# Changing a nanobody against a bacterial cupin, one variant at a time

The target was an (S)-ureidoglycine aminohydrolase cupin domain-containing protein from Pseudomonadota.

Target sequence: MSLTPIPKGITLDQLDPWGTVADLGSEILEGDPRAFGRMTDGAPDSPVSAAFFGTTRSRFRMVYPFNEQATVVTGAVRLTDESTGQSTHFGVGDSWFVTKGTPVLWEILSDSFVKHYHAVA

Starting nanobody, numbered sequentially along the chain: EVQLVESGGGVVQPGGSLRLSCAASGFTLSDYLTYWYRQAAGIERELIAAIFPTGSGYYVDSVKGRFTISRDNSENTMYLQMNSLRAEDTGLYYCARNRDRYWFDPGLSYRIWGQGTLVTVSS

All structures and effects here were computed rather than measured, with each outcome reflecting how well a predicted interface scored.

## 1. T54Y, Y102M and R111N

The first variant combined T54Y in CDR2 with Y102M and R111N in CDR3, and it scored far below its parent, the starting design. Originally, binder T54 hydrogen-bonded to the backbone of target P17 and lay against P17 and W18. Binder Y102 rested on target L24 and G25, while binder R111 grazed target D45. The variant could not be placed reliably on the target, and no single change could be blamed.

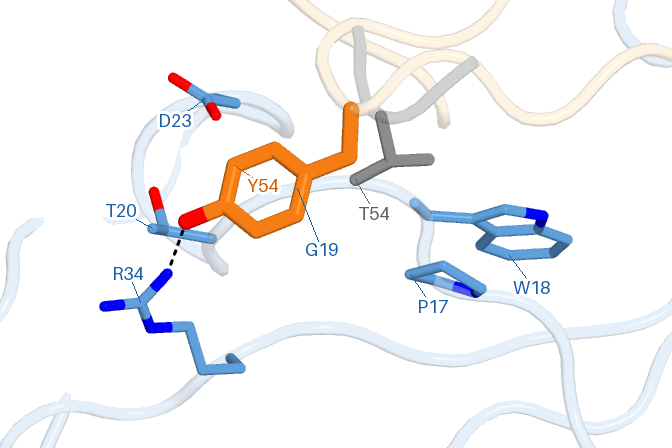
T54Y near target P17 and W18, with the old side chain gray, the new one orange and target residues blue. The close-ups each come from a single predicted structure, whose polar contacts are dashed; the text counts only contacts that most of the models share.

## 2. T54V

With T54V, predicted affinity decreased sharply. Valine resembles threonine in shape, but has a methyl in place of the hydroxyl that bonded to the backbone of target P17. Pressing a nonpolar group against that polar backbone may have been costly, though no dependable binding geometry emerged to confirm this.

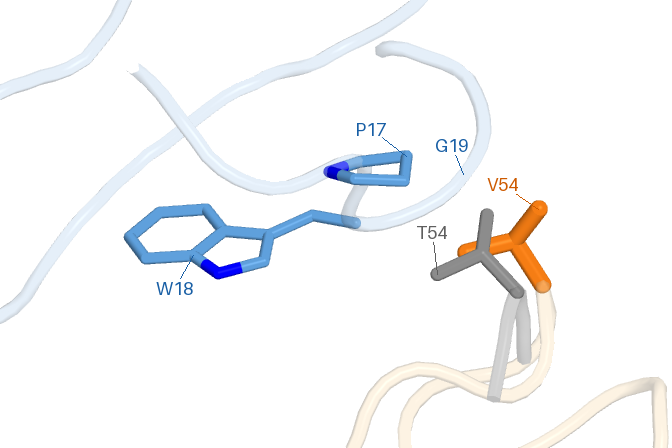
T54V beside target P17, W18 and G19.

## 3. T54Y

On its own, T54Y scored far below the parent. The binding arrangement again became uncertain, so this change was enough to cause the kind of loss seen in the first variant. A large ring probably had too little room beside target P17 and W18.

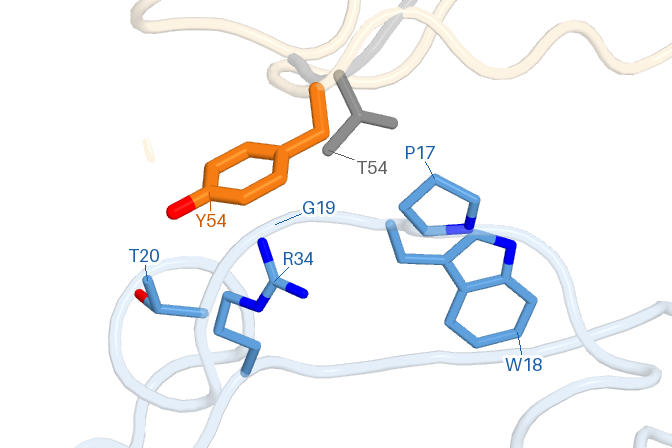
T54Y with target residues P17 through T20 and R34.

## 4. S56N

The CDR2 change S56N decreased predicted affinity. Serine had hydrogen-bonded to the backbone of target P17, whereas asparagine only leaned against that residue. Both side chains are polar, but the shorter serine apparently put its donor at a better distance.

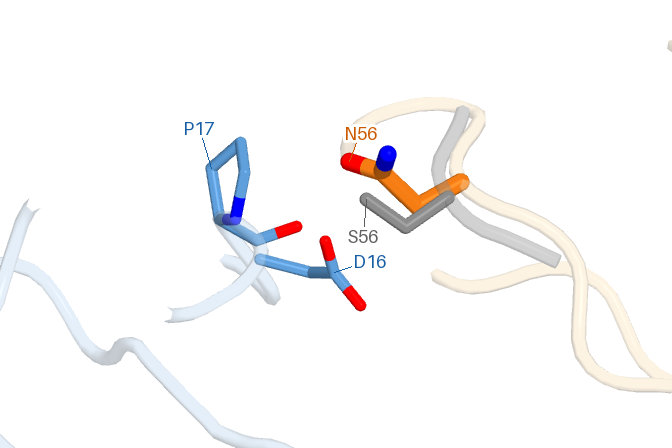
S56N next to target D16 and P17.

## 5. Y58M

A steep decrease in predicted affinity followed Y58M, also in CDR2. The tyrosine had covered target M39, A43 and P44 and hydrogen-bonded to the backbone of G42. Methionine yielded no trustworthy complex, suggesting that a flexible chain was a poor substitute for a broad, flat ring on this patch.

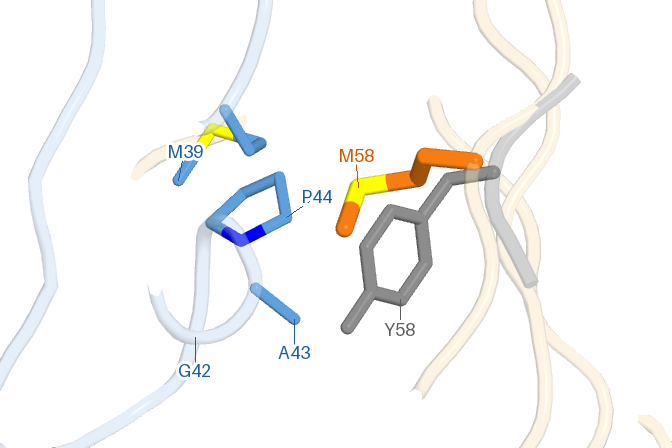
Y58M among target M39, G42, A43 and P44.

## 6. D31L, P53I and F104H

This variant changed all three CDRs, through D31L, P53I and F104H, and scored far below the parent. Binder D31 had made no consistent contact, and P53 had only brushed target W18 and D23. Binder F104, however, had nestled against target W18, L24, P44 and F66. A more polar histidine in that hydrophobic group was a plausible cause, but the changes were not separated and the variant's placement was uncertain.

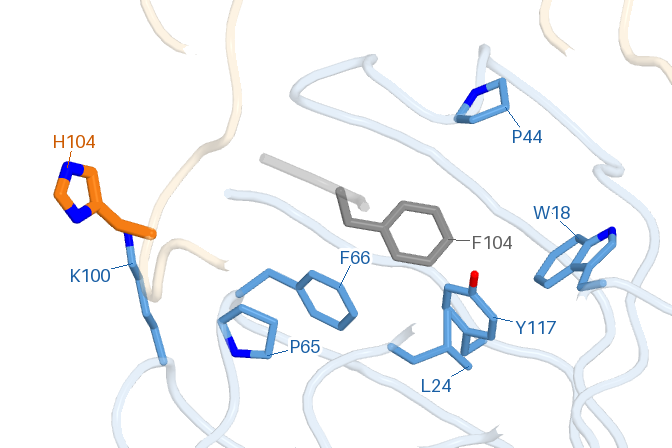
F104H, with the variant overlaid on the parent's pose, near target W18, L24, P44 and F66.

## 7. P53W

With P53W in CDR2, predicted affinity increased greatly. Where proline had skimmed target W18 and D23, tryptophan lay against D23 and formed a backbone-to-backbone hydrogen bond with W18. Proline lacks a backbone NH and restricts loop shape, so removing it may have mattered alongside adding the ring.

CDR3 adjusted too. Binder W103 traded its packing against target D23 for contacts with M39 and P44, including a hydrogen bond to the P44 backbone, and binder P106 left target A121. This variant became the parent.

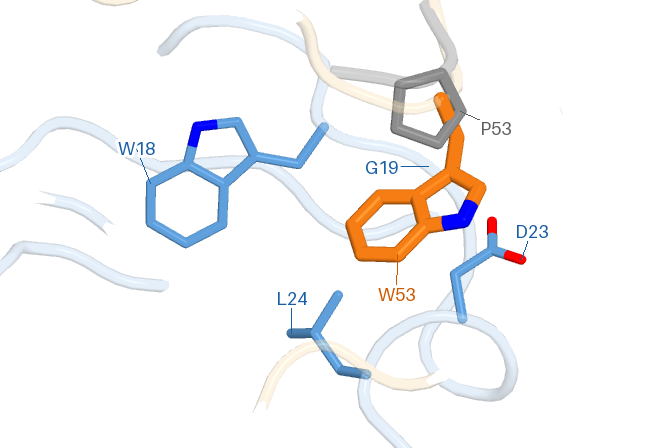
P53W alongside target W18, G19, D23 and L24.

## 8. W103I

The CDR3 variant W103I scored far below the new parent. The tryptophan had spanned target W18, L24, M39 and P44, with hydrogen bonds to the backbones of D23 and P44. Isoleucine gave no reliable arrangement. Although hydrophobic, it has neither the reach nor the ring NH of tryptophan, which likely mattered here.

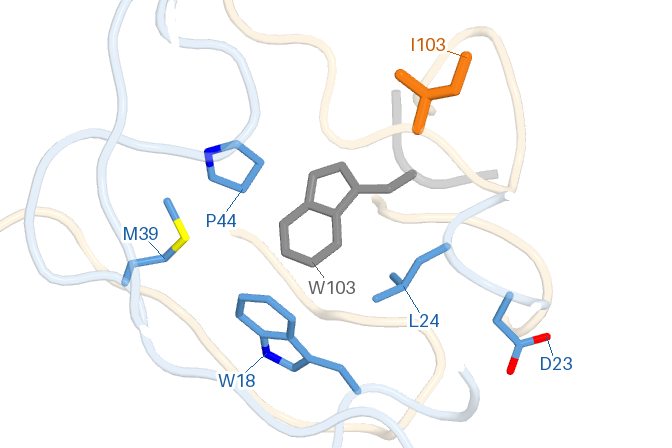
W103I amid target W18, D23, L24, M39 and P44.

## 9. Y102I

Predicted affinity decreased heavily with Y102I. The tyrosine had sat on target G25, whereas isoleucine made only glancing contact with target L24, and the nanobody shifted. Glycine leaves the backbone exposed, and a ring may have settled there more easily than a branched aliphatic side chain.

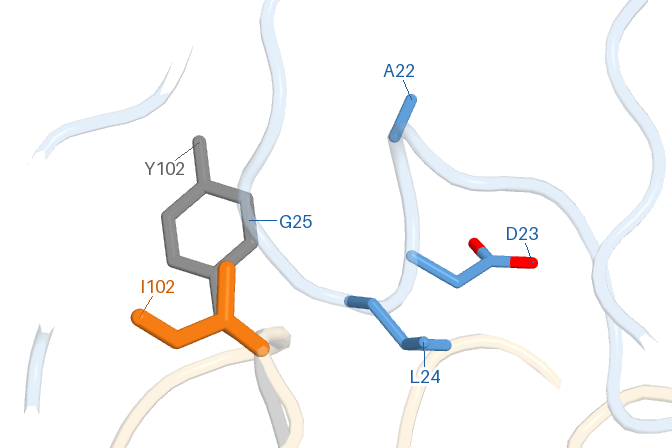
Y102I by target A22, D23, L24 and G25.

## 10. R111H

R111H, later in CDR3, put the variant far below the parent. Arginine had only grazed target D45, and histidine made no steady contact. The nanobody moved, separating its framework residue L47 from target D45 and breaking the backbone hydrogen bond between binder W103 and target D23. Arginine's positive charge may have complemented these acidic residues, since its slight direct contact did not explain so large an effect.

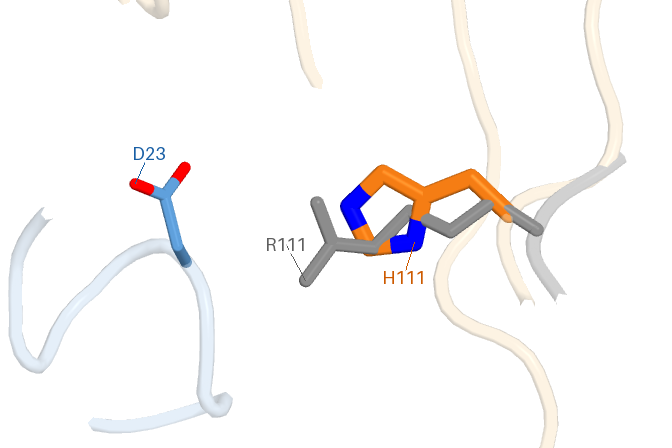
R111H near target D23, with the parent overlaid on the variant's pose.

## 11. W53Y

W53Y scored below the parent. Tyrosine kept the backbone bond to target W18 and the contact with D23, and it added packing against W18 and a hydrogen bond to the D23 backbone. Binder F52 also reached target P44. These contacts did not explain the decrease, a reminder that extra interactions need not improve a prediction.

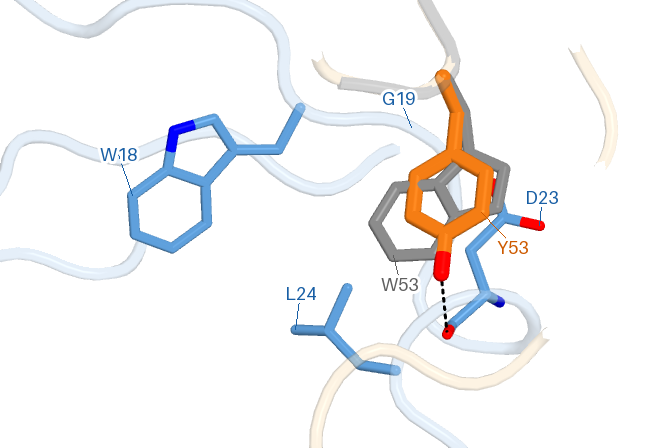
W53Y beside target W18, G19, D23 and L24.

## 12. Y58H, F104S and R111W

Together, Y58H, F104S and R111W caused a large decrease in predicted affinity. In the parent, binder Y58 covered target M39, A43 and P44, binder F104 touched target P65, and binder R111 lay at the edge of target D45. The variant had no convincing placement. Shrinking two aromatic side chains and removing a charge could each have contributed.

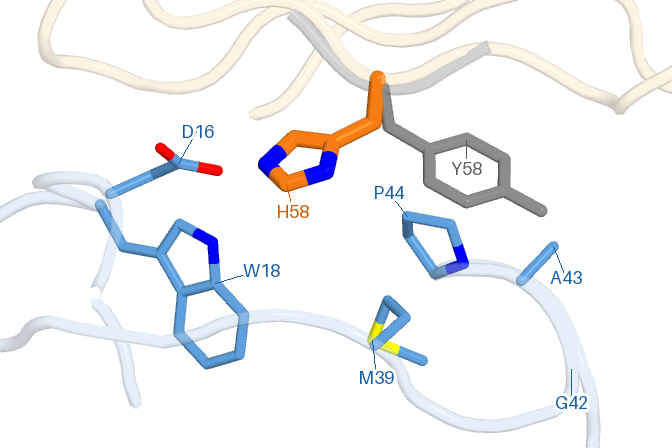
Y58H, with the variant superimposed on the parent's pose, near target M39, G42, A43 and P44.

## 13. R101K

The CDR3 change R101K decreased predicted affinity. Both side chains are positively charged, and both only brushed target D23, so the contacts offered no explanation.

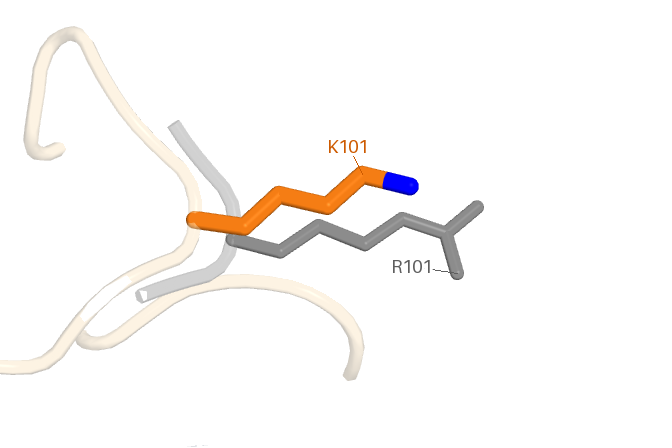
R101K, with no target residue close enough to be drawn.

## 14. F52Y, T54A and Y58W

A variant carrying F52Y, T54A and Y58W, all in CDR2, scored above the parent. Binder Y52 kept its contact with target W18 and extended to P44. Binder A54 gave up the hydrogen bond to target P17, but still fitted against P17 and W18 and kept a backbone bond to W18. Binder W58 covered target M39, A43 and P44 without the former bond to G42. Nearby, binder A50 gained packing against target P44, as did binder S56 against target P17.

Neither lost hydrogen bond was therefore essential in this combination. A compact residue at 54 and a broad ring at 58 may have mattered more, although no change could be credited individually. All three were carried forward in the new parent.

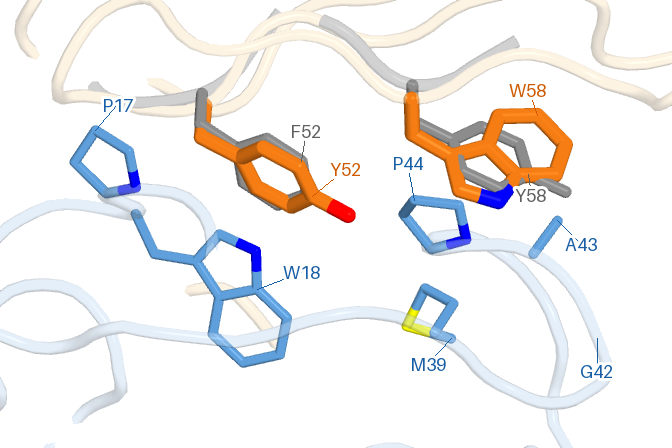
Y58W and F52Y with target P17, W18, M39, G42, A43 and P44.

## 15. R101Y, W103R and F104W

Predicted affinity decreased when R101Y, W103R and F104W were combined. Binder Y101 lost the faint contact with target D23. Binder R103 hydrogen-bonded to that aspartate's backbone, but gave up tryptophan's contacts with target W18, L24, M39 and P44. Binder W104 retained target F66 but not P65, and binder A50 came away from target P44. The loss of hydrophobic coverage at 103 was a likely contributor, though it was not isolated.

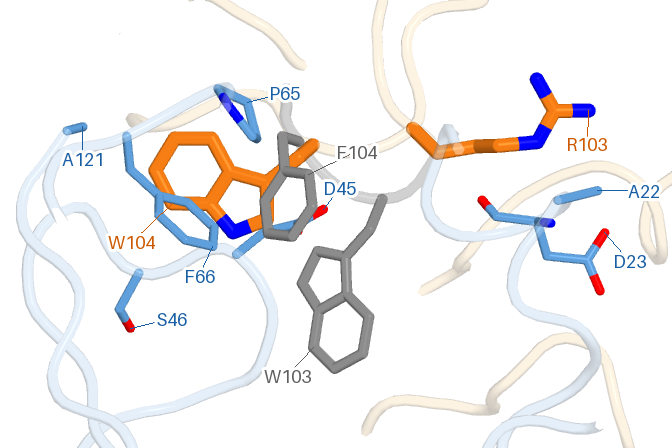
W103R and F104W near target D23, D45, P65 and F66.

## 16. W53P, Y102N and W103I

The combination of W53P, Y102N and W103I scored below the parent. Restoring proline removed position 53's backbone bond to target W18. Binder N102 touched target L24 and G25, while binder I103 contacted target W18, L24 and the D23 backbone but no longer reached M39 or P44. Binder F104 gained target L24, yet binder A50 and Y52 lost target P44, and binder S56 stopped packing against target P17.

The direction agreed with the earlier single changes at 53 and 103. The decrease was milder than for W103I alone, suggesting that the surrounding sequence affected its cost.

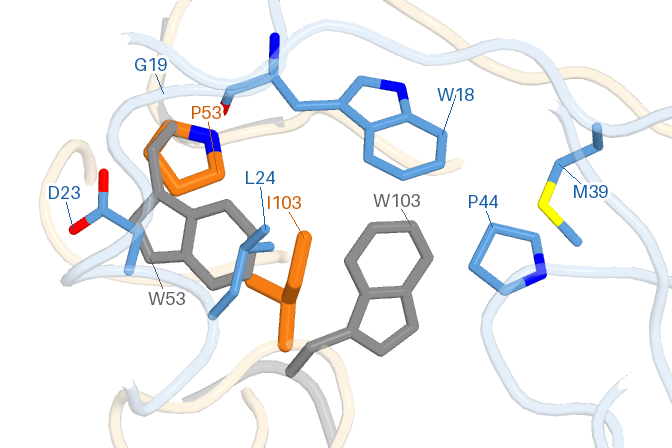
W103I and W53P among target W18, D23, L24, M39 and P44.

## What this target wants from a binder

The best design was variant 14, which carried F52Y, P53W, T54A and Y58W. It scored far above the starting nanobody and had a confidently predicted interface.

Final sequence: EVQLVESGGGVVQPGGSLRLSCAASGFTLSDYLTYWYRQAAGIERELIAAIYWAGSGWYVDSVKGRFTISRDNSENTMYLQMNSLRAEDTGLYYCARNRDRYWFDPGLSYRIWGQGTLVTVSS

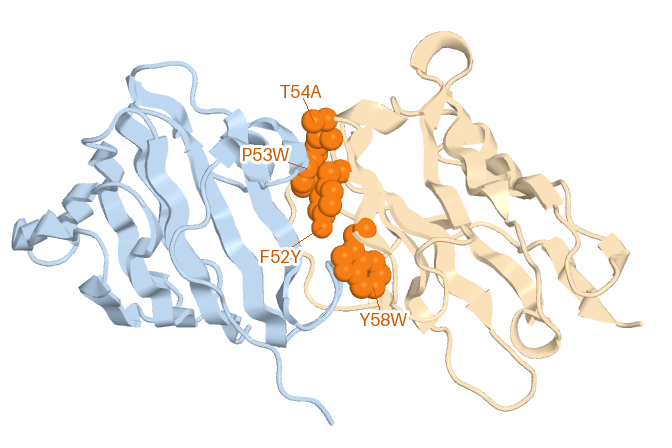
The final complex, with the target pale blue, the binder pale orange and side chains that differ from the start as orange spheres.

The predictions favored aromatic coverage of target W18, L24, M39 and P44, supplied by binder Y52, W58 and W103. They also favored close backbone pairing between CDR2 and target W18. Tryptophan at binder position 53 gave the only gain traced to a single change, while position 54 suited alanine or threonine and S56 supplied a short hydrogen-bond donor to target P17. Around this core, binder Y102 rested on target G25, binder F104 met target P65 and F66, and framework residues Y37 and L47 engaged target D45.

In the binder, the predictions disfavored proline at 53, valine or tyrosine at 54, asparagine at 56, and methionine or isoleucine in place of the rings at 58, 102 and 103. They also favored keeping arginine at 101 and 111, where even sparse contact with the target did not make a residue safe to replace.